The target was a four-helix bundle protein from the Bacteroidota/Chlorobiota group, or possibly one domain of it.

Target sequence: MSLQNTFVQRTKLFVINVIKLYKELPNTTEAQIIGRQWVRCSSSVGANYRAACRARSQKEFSAKLSIVAEEADESIFWMEILIGVEIMSMEKLNYVFKEARKF

Its site combined a hydrophobic patch, formed by F7, Y49, F61, L65, V68 and F103, with polar edges. On one side lay R10 and K102. On the other, a stretch from C53 to K59 ran through a loop and offered both side chains and exposed backbone.

We began with a 74-residue minibinder: MTNIEKARADLLEIAKQALAGKLTNEQAADKIFSLSDKYPDVEAKDYVKMYRQLYFENGGSDDDDPDERAAANQ

Computed backbone of the complex, before any changes:
């Protein structure tokens, strides 16, 4: 359709790519525990951005966008943990890491 | 001007457009978050806070529904 990437599309694509990377995690207990937290907060980025676009008040709009930023920061934390415990490399996470910093 | 001062100026313009009924919620959100590509050293949480403050300082209200305002201007 359009070649431009709106942030509603960027946040959705971000969630999709986090889930694809989550599927590459090993089946170890620690990877699965970390991965589930990562998917939860990353999915919340997309869901709350969509909710902000559908807000019925300025109060709701601001609240939802604040949650987007908070959950994106948490996603960065879990990605740093995945890198620090050597479960995933920065090279594999590069795209989603850079996108999360923009939210 | 610093990047934060430039971001504040851009956010003020966005808030004025929203108050004039020229932006839907999606359009406003997109413009606000697009500043992170333009000013990467300013965090998104700060854009959201500054936007809300500028919106209220320029006559906005918590109860405003920007989509209704934009639809009225169609």
């Amino acid at each position: 359709m359009s070649l431009q990437n709106t942030f509603v599309q960027r946040t959705k694509l971000f969630v999709i790519n986090v889930i694809k990377l989550y599927k590459e995690l090993p089946n170890t207990t620690e990877a699965q525990i970390i991965g589930r937290q990562w998917v939860r907060c990353s999915s919340s980025v997309g869901a709350n951005y969509r909710a902000a676009c559908r807000a019925r008040s300025q109060k709701e709009f601001s609240a939802k966008l604040s949650i987007v930023a908070e959950e994106a920061d948490e996603s960065i934390f879990w990605m740093e943990i995945l890198i620090g415990v050597e479960i995933m490399s920065m090279e594999k996470l590069n795209y989603v890491f850079k996108e999360a910093r923009k939210f | 001007m610093t990047n934060i001062e430039k971001a504040r100026a851009d956010l003020l313009e966005i808030a004025k457009q929203a108050l004039a009924g020229k932006l839907t919620n999606e359009q406003a959100a997109d413009k606000i978050f697009s500043l992170s590509d333009k000013y990467p050293d300013v965090e998104a949480k700060d854009y959201v806070k500054m936007y809300r403050q500028l919106y209220f300082e320029n006559g906005g209200s918590d109860d405003d529904d920007p989509d209704e305002r934009a639809a009225a201007n169609q």

The binder laid its second and third helices across the patch, and the acidic loop that followed ran alongside target residues R56 to K59. Nothing was measured in a lab: the structures were predicted, and each effect was judged by a computed interface score. Every variant carried two mutations in the binder and was compared with the parent sequence, meaning the best design up to that point.

## Variant 1: N25I and Y51E

With N25I and Y51E, the design was far inferior by the score. In the parent, N25 on helix 2 touched target C53 and F61 and hydrogen-bonded to the backbone of target A55, while Y51 on helix 3 also leaned on F61. An isoleucine side chain cannot make that bond, and glutamate puts a charge beside an aromatic ring. Either could have mattered, but the variant had no reliable pose to inspect.

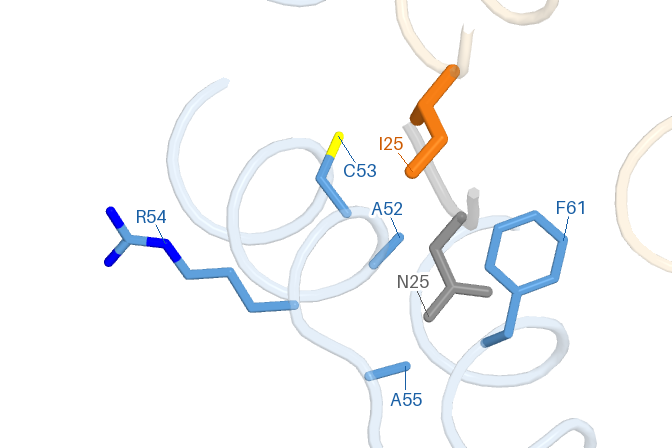
N25I is overlaid on the parent's pose near target C53, A55 and F61, with the old side chain gray, the new one orange and target residues blue. Only one of the repeated predictions is pictured each time, with dashes for its possible hydrogen bonds; the text goes by what most predictions agree on, which may be fewer bonds.

## Variant 2: Y51N and P66S

Y51N with P66S also came out far inferior, and again the model could not place the binder with confidence. P66, on helix 4, had only grazed target Q58, whereas Y51 had rested against target F61. Both replacements of that tyrosine removed its ring, which suggested that F61 favored a large neighbor, although neither was tested alone.

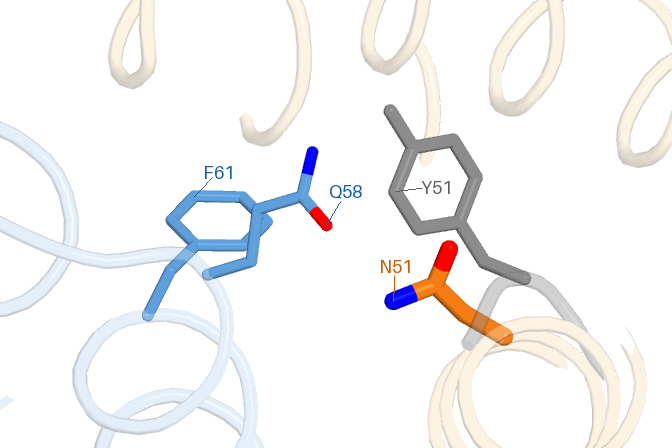
Y51N is shown with target Q58 and F61.

## Variant 3: D30K and D65I

The score put D30K with D65I far below the parent sequence. On helix 2, D30 had touched target T6 and hydrogen-bonded to the backbone of target F7, while its own backbone bonded to target Y49. Lysine, which cannot accept a hydrogen bond as a carboxylate does, merely lay against F7. In the binder's loop, isoleucine lost the contact D65 had made with target R56. Other links went too, including the salt bridge from binder D37 to target R10, so removing these two acids seemed to unsettle both edges of the site.

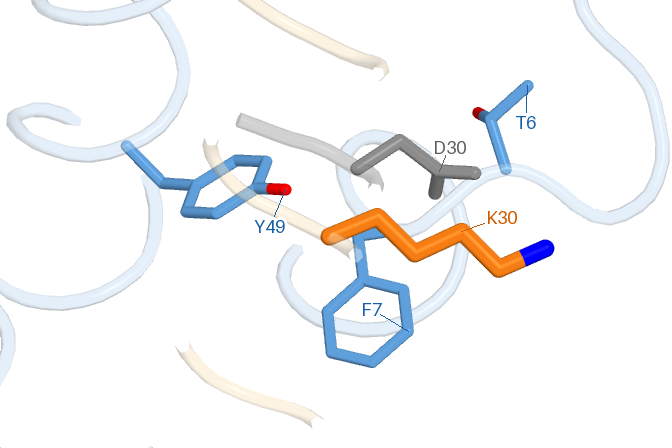
D30K is shown with target T6, F7 and Y49.

## Variant 4: A44L and Y55A

Next came A44L and Y55A, both on helix 3, and the pair was inferior by a wide margin. Leucine kept alanine's contact with target F103 and also reached target A69, while trimming Y55 left little against target Q58. New contacts appeared elsewhere, but binder D62 and D64 lost their backbone-to-backbone hydrogen bonds with target Q58 and K59. Perhaps the binder had shifted, at the expense of its loop.

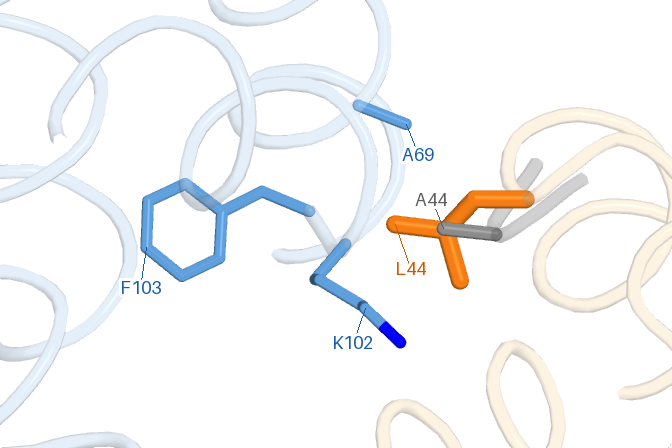
A44L is shown with target A69, K102 and F103.

## Variant 5: A44V and V48I

A44V with V48I proved superior by the score. Each mutation modestly enlarged a hydrophobic side chain on helix 3. V44 still met target F103, and I48 still met target L65, though no longer S66. The backbone of binder S36 also gained a hydrogen bond to target K102. A snugger fit against the patch was a plausible explanation, but we could not divide the credit. Both mutations entered the parent sequence.

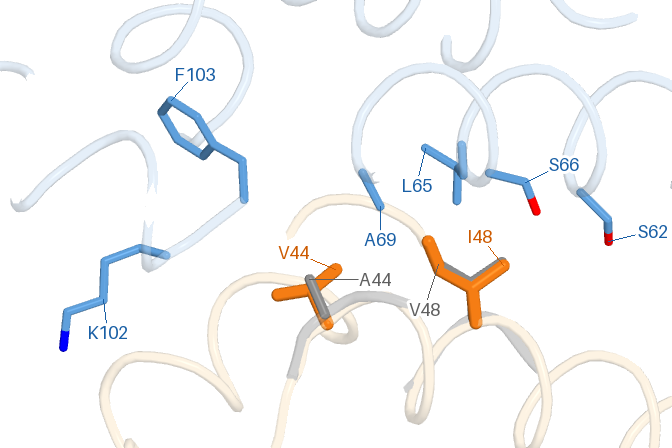
V48I and A44V are shown with target L65, S66, K102 and F103.

## Variant 6: N25W and A29Y

Introducing N25W and A29Y on helix 2 gave a far inferior variant, with no dependable pose. A29 had been tucked among target Y49, F61 and L65, where a tyrosine probably had no room. Tryptophan added more bulk and removed the amide with which N25 had bound the backbone of target A55.

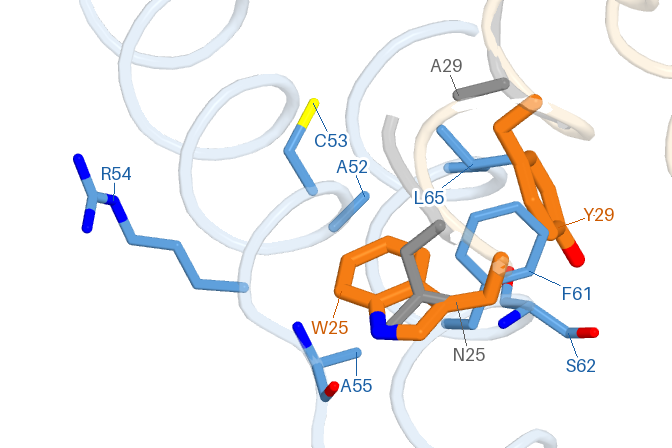
N25W and A29Y are overlaid on the parent's pose near target C53, A55, F61 and L65.

## Variant 7: P66V and D67N

P66V and D67N, on helix 4, were together superior to the parent sequence. Valine only brushed target Q58, as proline had. D67 had hardly reached target C53, but asparagine hydrogen-bonded to its backbone. An amide can donate to a backbone carbonyl where a carboxylate cannot, which might explain the gain, though replacing the rigid proline could also have helped. Binder Y51 settled back against target F61 as well. We carried both mutations forward.

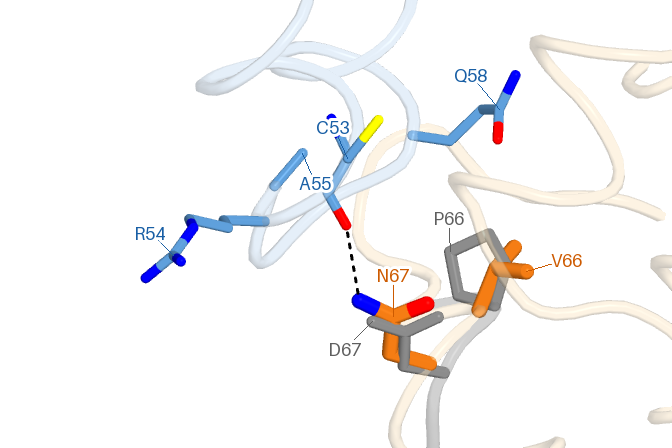
D67N and P66V are shown with target C53, A55 and Q58.

## Variant 8: D62N and D65G

By the score, the loop mutations D62N and D65G were inferior. In this parent, D65 formed a salt bridge with target R56, which glycine could not do. N62 stayed against target K59 and bonded to its backbone, but the backbone-to-backbone pairing with Q58 and K59 was gone. So was the bond from binder N67 to target C53. Less charge and more flexibility may have loosened the whole segment.

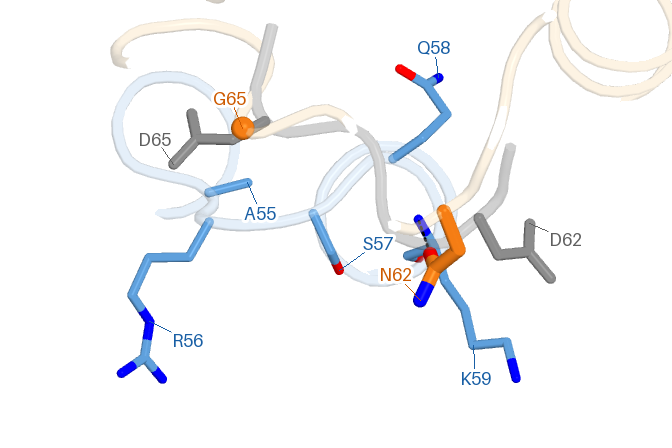
D62N and D65G are shown with target R56, Q58 and K59.

## Variant 9: R52N and Y55F

R52N with Y55F scored about level with the parent sequence, which we kept. On helix 3, R52 had been only marginally in contact with target K59 and S62, and asparagine found a hydrogen bond to target Q58. Phenylalanine lay against Q58 just as tyrosine had. The hydroxyl of Y55 thus looked dispensable, and the added bond brought no net benefit.

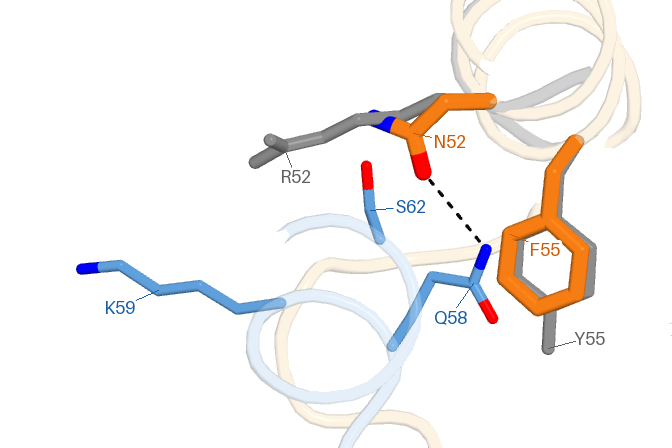
R52N and Y55F are shown with target Q58, K59 and S62.

## Variant 10: A29N and Y55H

The combination of A29N and Y55H was far inferior. The contacts did not explain this: N29 still touched target Y49, F61 and L65, even making a backbone hydrogen bond to Y49, and H55 still touched target Q58. From chemistry alone, we could suspect the cost of burying a larger, polar group where alanine had been, or of a smaller, more polar ring at position 55.

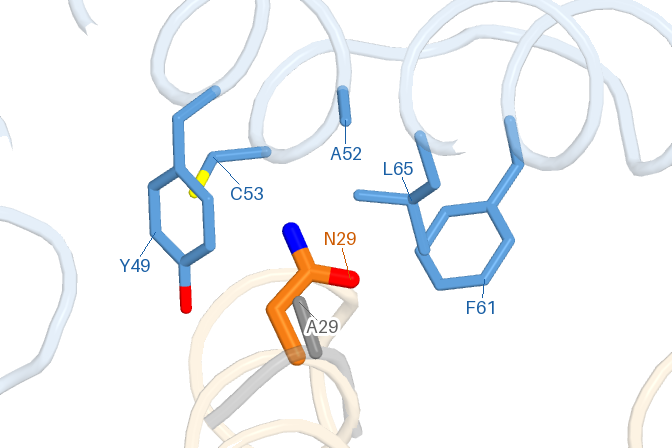
A29N is shown with target Y49, F61 and L65.

## Variant 11: S36G and D37E

S36G and D37E, on helix 2, left the score essentially unchanged and were not adopted. Glycine gave up serine's contact and hydrogen bond with target K102. Glutamate kept the salt bridge to target R10, lost the one to K102, and lay against K102 and F7. This edge appeared to accept more than one arrangement.

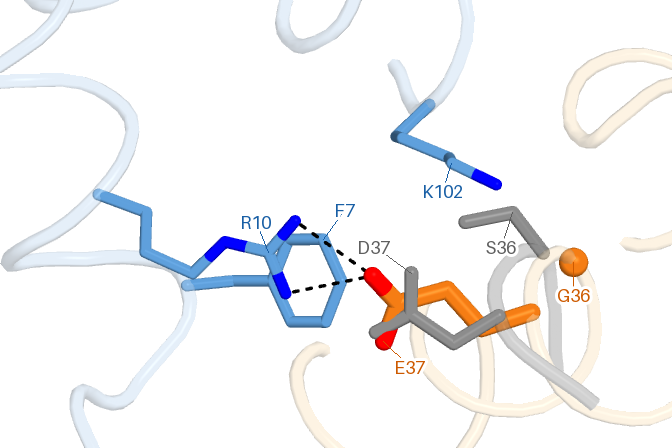
D37E and S36G are shown with target F7, R10 and K102.

## Variant 12: I32V and I48F

Pairing I32V with I48F made the design inferior by the score. On helix 2, the shorter valine no longer held I32's contact with target F61. Phenylalanine still reached target L65, but binder A29 came away from L65 and binder Y51 from F61. A new bond from binder R52 to target S62 did not compensate. Shrinking one side chain while enlarging another had probably spoiled the fit over the patch.

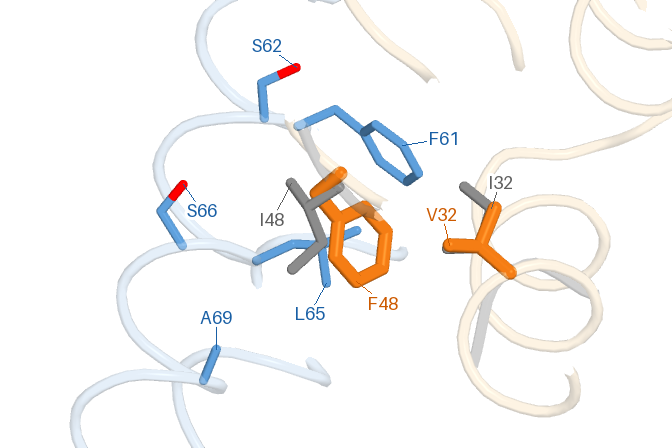
I48F and I32V are shown with target F61 and L65.

## Variant 13: D63E and D65L

D63E with D65L was also inferior to the parent sequence. Position 63 went from slight contact with target R56 and S57 to nothing consistent. Leucine spread across target R56, S57 and Q58, but gave up D65's salt bridge. The loop's backbone pairing with Q58 and K59 disappeared, although D62 now bonded to their backbone through its side chain. Broader packing seemed a poor substitute for the original polar links.

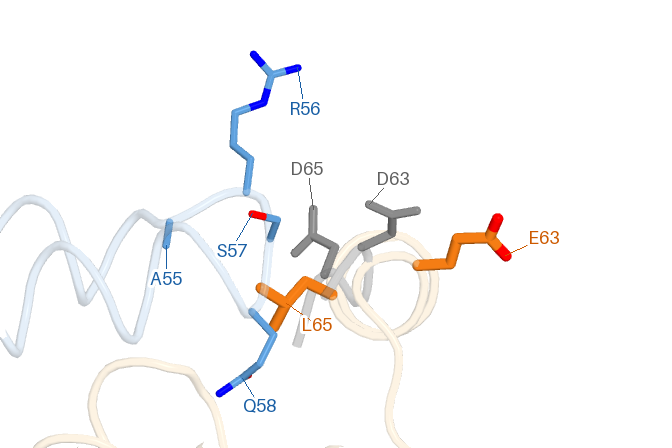
D65L and D63E are shown with target R56, S57 and Q58.

## Variant 14: N25Q and P40D

For N25Q with P40D, the score was far inferior, and no convincing pose emerged. Glutamine retains the amide but is one carbon longer, perhaps too long to fit by target C53 and F61 while bonding to the backbone of A55. P40, in a binder loop, had scarcely touched target K102, though it may have helped shape the binder itself.

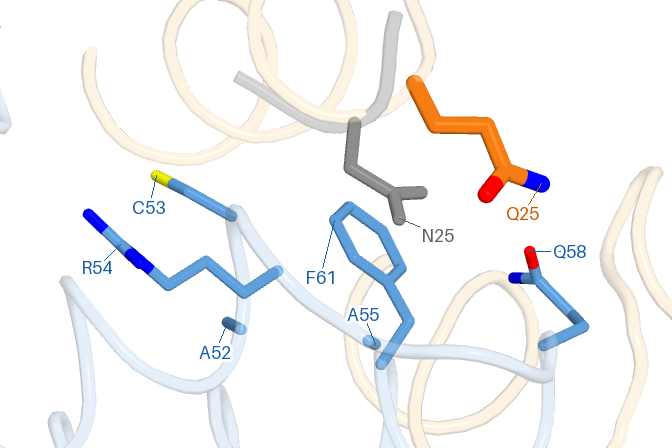
N25Q is overlaid on the parent's pose near target C53, A55 and F61.

## Variant 15: I32W and D64Y

I32W and D64Y yielded a variant that was far inferior by the score. Tryptophan reached target L65 as well as F61, but binder A29 lost touch with target Y49 and L65, and binder D30 lost its backbone bond to Y49. The large ring may have propped helix 2 away from the surface. In the loop, tyrosine lost D64's backbone bond to target Q58 and only skimmed R56 and S57.

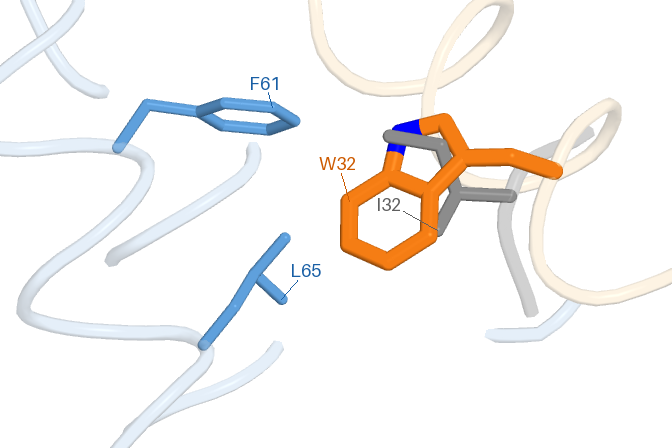
I32W is shown with target F61 and L65.

## Variant 16: E26Q and D37S

E26Q with D37S, both on helix 2, was neither superior nor inferior, so the parent sequence stood. Glutamine touched target V8 and C53 as glutamate had. Serine surrendered the salt bridges to target R10 and K102, while binder A29 and D30 gained hydrogen bonds to target Y49. Either those exposed bridges contributed little, or the new bonds offset their loss.

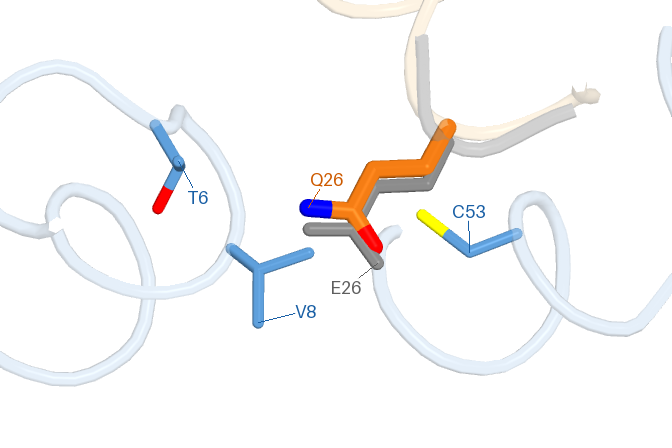
E26Q is shown with target T6, V8 and C53.

## What the target asked of a binder

The best design was variant 7, carrying A44V, V48I, P66V and D67N. It was far superior to the start by the score, and its interface was predicted with confidence.

Final sequence: MTNIEKARADLLEIAKQALAGKLTNEQAADKIFSLSDKYPDVEVKDYIKMYRQLYFENGGSDDDDVNERAAANQ

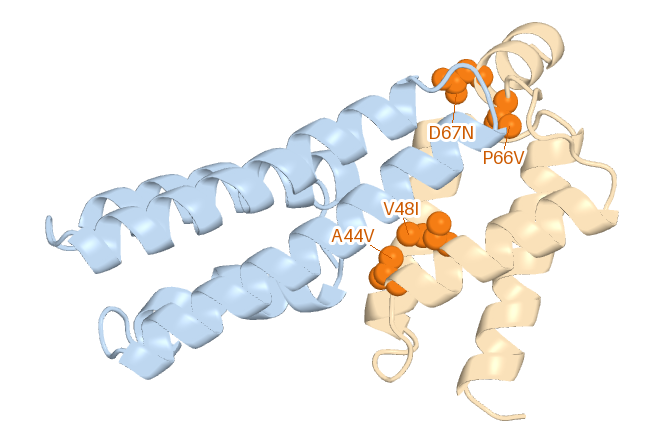
The final complex is shown with the target pale blue, the binder pale orange, and the side chains of A44V, V48I, P66V and D67N as orange spheres.

Because mutations came in pairs, the lessons for single positions remained inferences. Over the target's hydrophobic patch, the predictions favored closely sized binder side chains: a small A29, medium aliphatic I32, V44 and I48, and aromatic Y51 against F61. Binder F33 touched much of that patch but was never varied. Position 55 accepted tyrosine or phenylalanine against target Q58.

Around the patch, the predictions favored short polar binder residues: N25 and N67 for the backbone of target A55 and C53, and D30 for that of target F7. They also favored an acidic loop, with D62 and D64 pairing backbones with target Q58 and K59, and D65 facing target R56. Binder positions 26, 36, 37 and 52 were more forgiving.

The changes to avoid, by these predictions, were bulky rings at binder positions 29, 32 and 48, a polar residue at 29 or 51, replacement of N25 or D30, and extra packing gained at the cost of the loop's backbone hydrogen bonds.